# Antibody variants against a VapC45 PIN-like domain protein

The target is a VapC45 PIN-like domain-containing protein from Caudoviricetes.

Target sequence: MARHRQKPDLVDARQFTGGHENAEALLIWLKSKGCDADWVDNQSVLDIHLVERLQFIAPGSESIIRSAYRKDWIVLKGTNNWRIFSDRSFRERFEKI

Starting antibody Fv, numbered sequentially along each chain: VH: EVQLVESGAEVKKPGSSVKVSCKASGGTFKFFIISWVRQAPGQGLEWMGRILRSSGTARYAQKFQGRVTITADESTSTAYMELSSLRSEDTAVYYCARNEHVGSIDIMAYWGQGTTVTVSS VL: QSALTQPASVSGSLGQSVTISCTGTSSDIGDYDYVSWYQQHPGKAPNLMIYDDLRASGVSNRFSGSKSGNTASLTISGLQAEDEADYYCSSSDLDGKFVFGGGTKLTVL

All structures and outcomes here are computed, and no experiment confirms them.

## The heavy-chain loops

The first mutant carries heavy H101F in CDR3. The histidine has no assignable contacts, because the starting design cannot be placed reliably on the target. Predicted affinity is higher, and this mutant becomes the template, the design on which further replacements are made. Heavy F101 lies against target I65, while its backbone hydrogen-bonds to target S67 and Y69. A ring against isoleucine plausibly helps seat the loop, although the backbone bonds do not require phenylalanine.

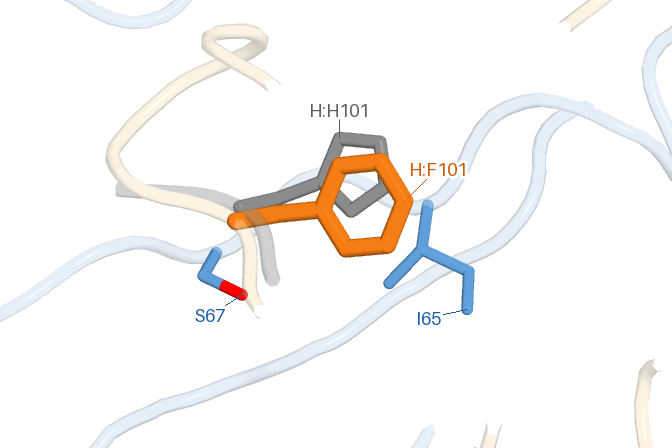
Heavy H101F, with the old side chain in gray, the new one in orange and target I65 and S67 in blue. The close-ups each come from a single predicted structure, whose polar contacts are dashed; the text counts only contacts that most of the models share.

Heavy I33L+V102L changes a CDR1 residue resting on target I65 and a CDR3 residue resting on target Y69. The pair is disfavored by the calculation. Both leucines keep those partners, and packing is added on target S63, R53 and I57. However, heavy R59 loses its hydrogen bond to target S63, and heavy E100 its salt bridge to target R53. The extra packing may not repay these polar losses.

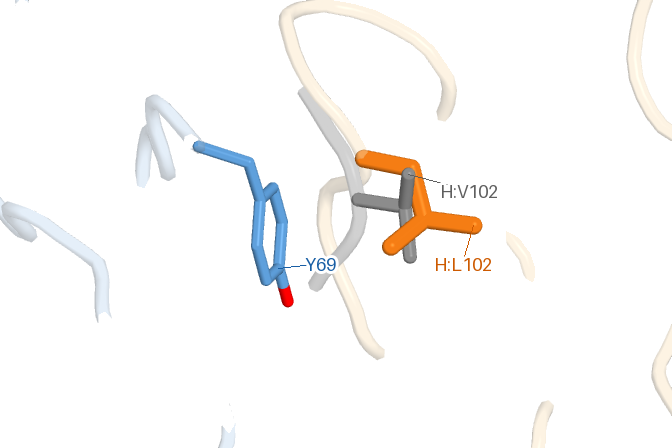
Heavy V102L beside target Y69.

Heavy K30Q replaces a CDR1 lysine that forms a salt bridge with target D36 and lies along target D38. Predicted affinity is far lower, and the complex has no dependable arrangement. Glutamine is polar but neutral, so the likely cause is the loss of a positive charge facing these aspartates.

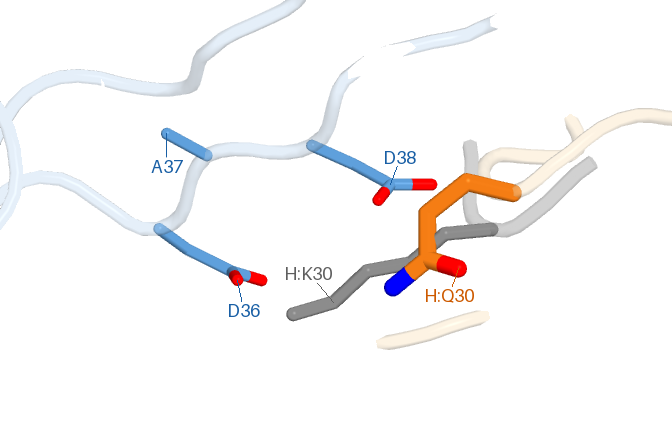
Heavy K30Q near target D36, A37 and D38.

Heavy F101I+Y110D alters the ring on target I65 and a CDR3 tyrosine that grazes target D47 and I48. The calculation strongly disfavors it and yields no reliable placement. A branched isoleucine may fit poorly where a ring sat, or the aspartate may repel target D47; the effects cannot be separated.

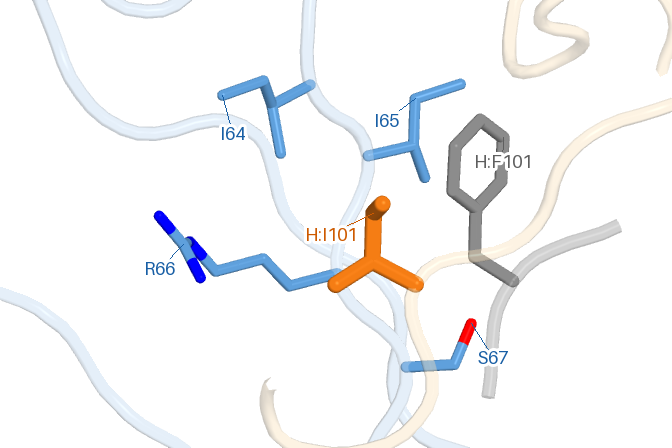
Heavy F101I with target I64, I65, R66 and S67.

Heavy K30S+R50I+E100R+F101M spans all three heavy loops. In the template, heavy K30 and E100 form salt bridges with target D36 and R53 respectively, heavy R50 hydrogen-bonds to the backbone of target S63, and heavy F101 covers target I65. Predicted affinity is much lower, with no trustworthy contacts to inspect. Removing both charge pairs and putting an arginine near target R53 is probably costly, but no single replacement can be blamed.

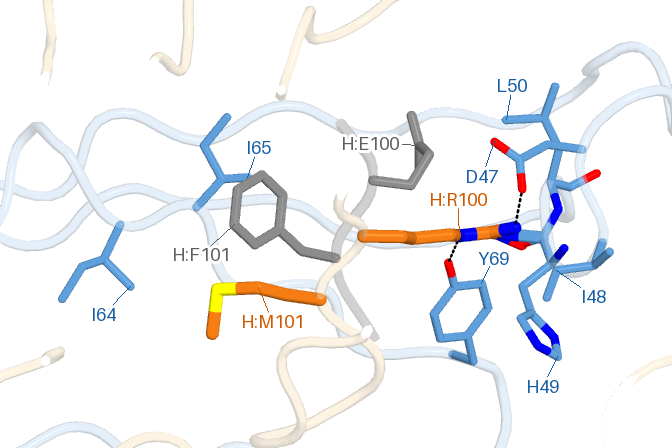
Heavy E100R+F101M among target D47, I48, H49, L50, I64, I65 and Y69.

## Light CDR3 and heavy CDR1

Light G96H adds a side chain to a CDR3 glycine that just reaches target I64. This mutant is strongly disfavored by the calculation, and its position on the target is uncertain. There may be no room for a ring, or the loop may need glycine's backbone freedom.

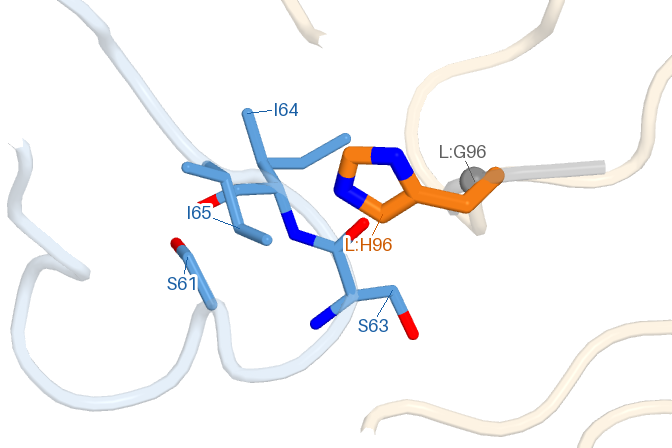
Light G96H laid onto the template's pose, with target S61, S63, I64 and I65.

Heavy K30R+R98Y+S104K+A109V changes the lysine paired with target D36, along with three CDR3 residues. Heavy R98 sits near the like-charged target R53, heavy S104 brushes target R66, and heavy A109 has no lasting contact. Predicted affinity is far lower, and no clear binding mode emerges. Arginine preserves the charge at heavy 30 but changes its shape, while lysine at heavy 104 could repel target R66. Any of the four replacements may contribute.

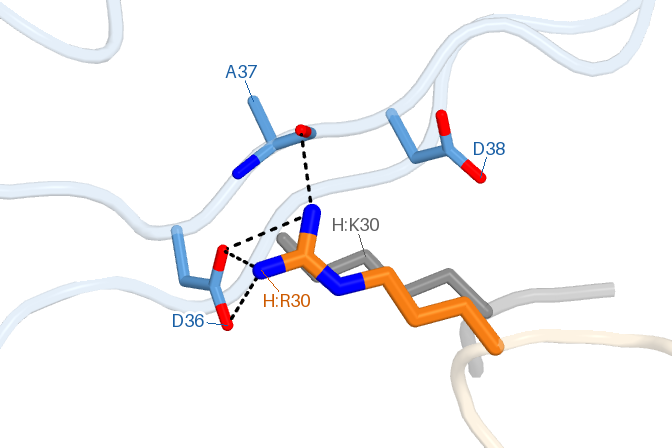
Heavy K30R facing target D36, A37 and D38.

Heavy F29Y adds a hydroxyl to a CDR1 ring that rests on target V40. Predicted affinity is about the same, so the template still carries only heavy H101F. The tyrosine reaches target L50 as well as V40, but heavy V102 loses its packing on target Y69. The gain and loss may cancel.

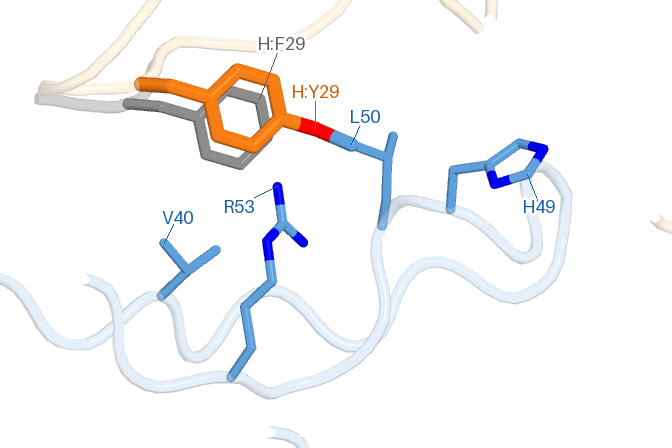
Heavy F29Y with target V40, H49, L50 and R53.

Light D95T removes a CDR3 charge in marginal contact with target S63 and I64. The calculation is essentially indifferent, and the template stays. Threonine is equally peripheral, although the antibody shifts, bringing heavy I107 onto target L46 and heavy Y110 onto target V45. The charge at light 95 appears to matter little.

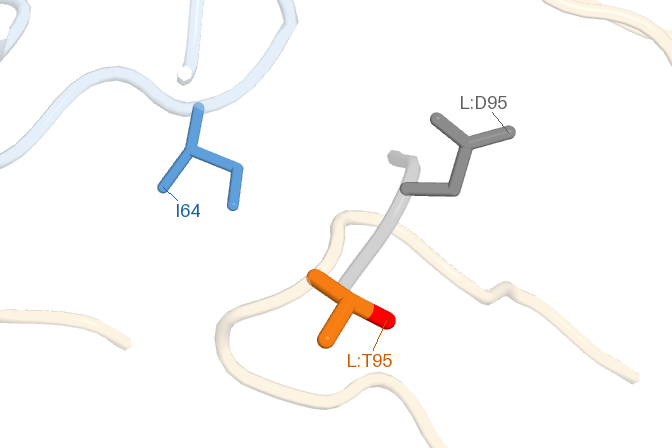
Light D95T next to target I64.

## The middle of heavy CDR3

Heavy S104D replaces the serine that skims target R66. Predicted affinity is higher, and the mutant becomes the template. The aspartate forms a salt bridge with target R66, packs against target R83 and I84, and hydrogen-bonds to the backbone of I84. As the antibody shifts, heavy I33, heavy L52 and light L94 meet target S63, I57 and R83 respectively, while heavy R59 leaves S63. Placing a carboxylate in this basic patch is the likely benefit.

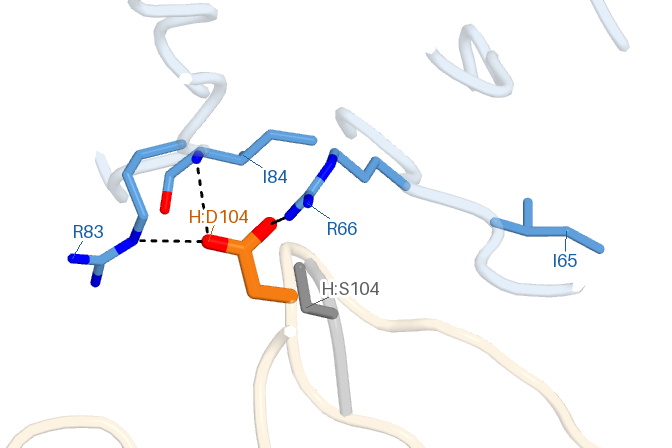
Heavy S104D with target I65, R66, R83 and I84.

Heavy D104I puts a hydrophobic side chain in place of that aspartate, the partner of target R66, R83 and I84. The calculation disfavors it, so the aspartate is retained. Isoleucine still leans on target R66 but offers neither the salt bridge nor the hydrogen bond, and packing on target I57, E62 and S63 disappears elsewhere. The site seems to reward charge and hydrogen bonding over bulk.

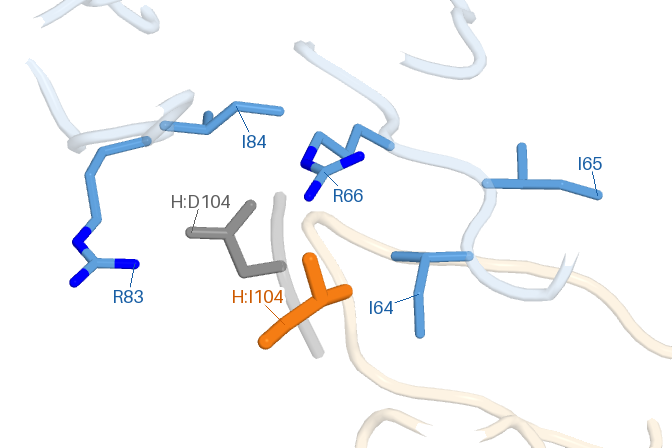
Heavy D104I amid target I64, I65, R66, R83 and I84.

Heavy F101H + light L94D restores the starting histidine in place of the ring on target I65, and makes acidic a light CDR3 position that contacts target R83. The pair is favored by the calculation and becomes the template. Heavy H101 keeps the packing on target I65, with backbone bonds to target S67 and Y69, so either ring appears workable here. Light D94 only grazes target I64, while a shift lets heavy R59 form a salt bridge with target E62 and removes some packing on target I57, E62 and S63. Added negative charge may suit the nearby arginines, but light D94 forms no salt bridge, and neither replacement can take sole credit.

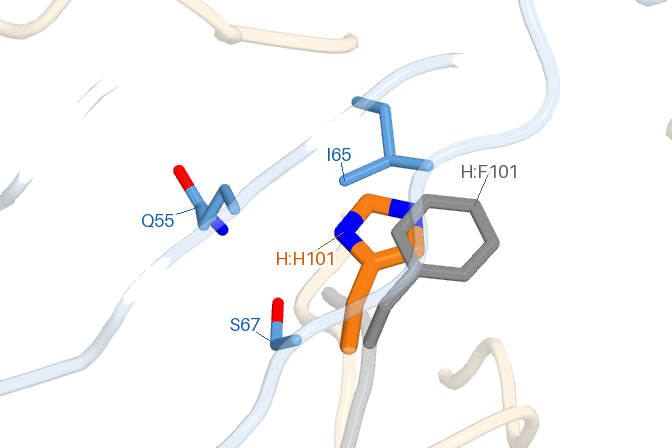
Heavy F101H beside target Q55, I65 and S67.

## The flanks of heavy CDR3

Heavy R98N+Y110W changes residues that now lightly touch target D47 and H49 respectively. Predicted affinity is far lower. The asparagine has no stable contact, and the tryptophan settles on target V45. In the shifted complex, heavy E100 gains hydrogen bonds to target Q55 and S67, but heavy R59 loses its salt bridge to target E62. The loop's base may be disturbed, though the contacts do not explain so large a drop.

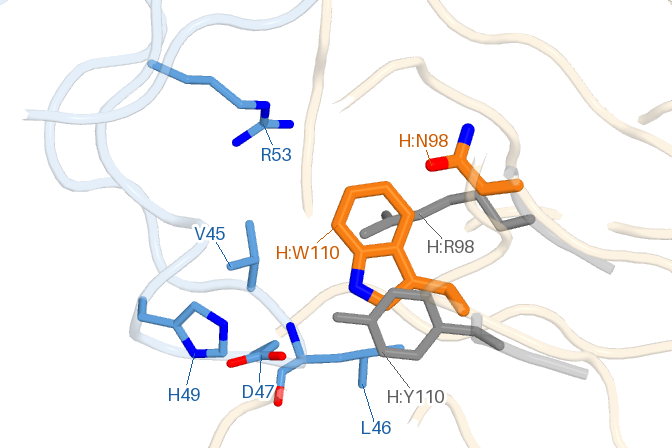
Heavy R98N+Y110W with target V45, L46, D47, H49 and R53.

Heavy E100Y + light Y32H replaces the glutamate paired with target R53 and a light CDR1 tyrosine lying on target R83. This combination is disfavored by the calculation and is not kept. Heavy Y100 packs against target I48 and H49, and light H32 hydrogen-bonds to target R83. These contacts are probably worth less than the salt bridge and packing they displace.

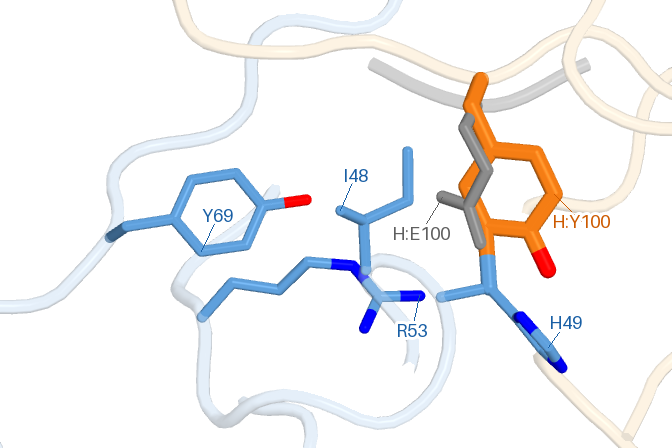
Heavy E100Y near target I48, H49, R53 and Y69.

## Contacts with target V40, I65 and Y69

Heavy F29L+I33V+V102I+I107L reshapes four hydrophobic side chains. In the template, heavy F29 only skims target V40, L50 and R53, heavy I33 rests on target I65, heavy V102 rests on target Y69, and heavy I107 has no persistent partner. Predicted affinity is higher, and all four replacements enter the template. Heavy L29 packs against target V40 and L50, heavy V33 eases off I65, heavy I102 stays on Y69, and heavy L107 remains unengaged. Heavy R59 also regains its hydrogen bond to target S63. That bond and the closer fit at heavy 29 are plausible contributors.

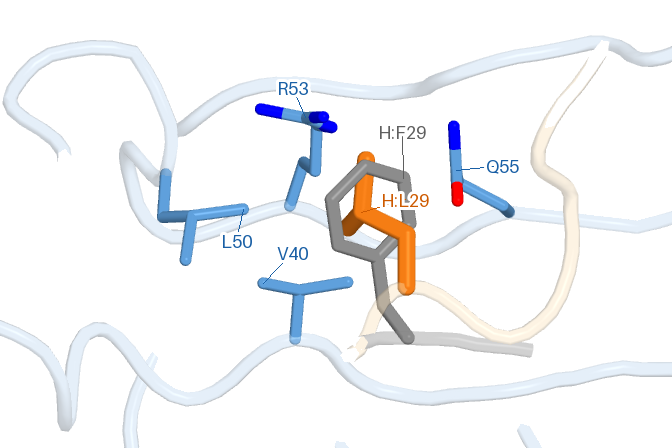
Heavy F29L with target V40, L50, R53 and Q55.

Heavy I102V shortens the side chain on target Y69 back to valine. Predicted affinity is essentially unchanged, and the template keeps isoleucine. Valine makes the same contact, which suggests that the preceding gain comes from among the other three replacements.

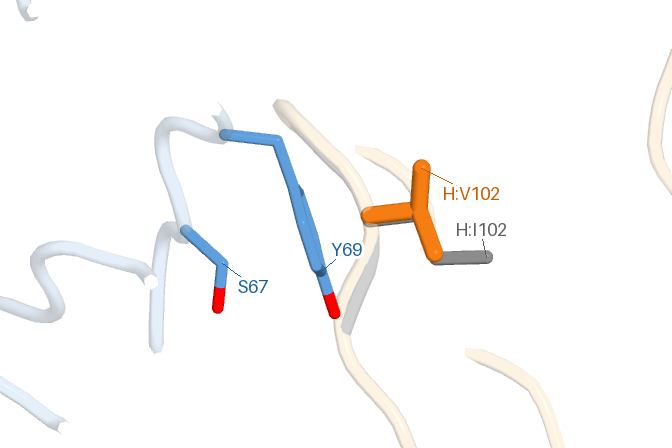
Heavy I102V beside target S67 and Y69.

## The whole interface

The best design of the series carries heavy F29L+I33V+V102I+S104D+I107L and light L94D. Its predicted affinity is far higher than that of the start, although its modelled interface is only moderately certain.

Its sequence: VH: EVQLVESGAEVKKPGSSVKVSCKASGGTLKFFVISWVRQAPGQGLEWMGRILRSSGTARYAQKFQGRVTITADESTSTAYMELSSLRSEDTAVYYCARNEHIGDIDLMAYWGQGTTVTVSS VL: QSALTQPASVSGSLGQSVTISCTGTSSDIGDYDYVSWYQQHPGKAPNLMIYDDLRASGVSNRFSGSKSGNTASLTISGLQAEDEADYYCSSSDDDGKFVFGGGTKLTVL

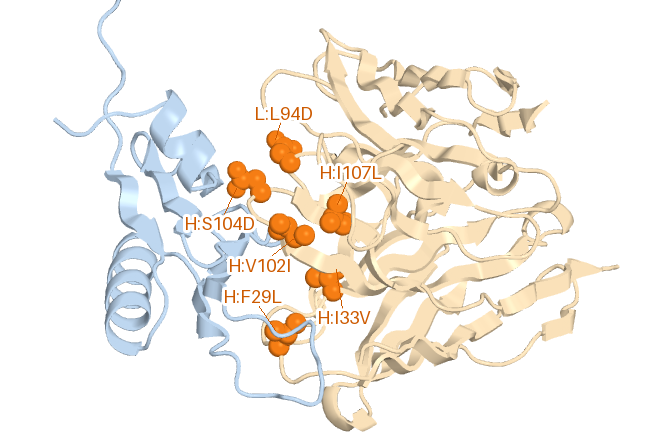
The final complex, with the target in pale blue, the binder in pale orange and side chains that differ from the start as orange spheres.

The predictions favor an interface led by the heavy chain and built on complementary charges: lysine at heavy 30 for target D36, glutamate at heavy 100 for target R53, and aspartate at heavy 104 for target R66. Single replacements support heavy 30 and 104, whereas heavy 100 is changed only in combinations. Heavy R50 and R59 add hydrogen bonds to target S63.

Around these polar contacts, the models favor a ring at heavy 101 against target I65, with the backbone of heavy 101 and G103 bonded to target S67. Valine or isoleucine at heavy 102 suits target Y69, and leucine at heavy 29 fits target V40 and L50. Heavy F31, never varied, covers target D36 to D38, Q55, I57 and I65, while light Y32 lies on target R83.

The clearest changes to avoid are neutralizing heavy K30, making heavy 104 hydrophobic and putting a bulky residue at light G96. The calculation also disfavors changing heavy R98 and Y110 together, and combinations that give up the salt bridge to target R53 for extra packing.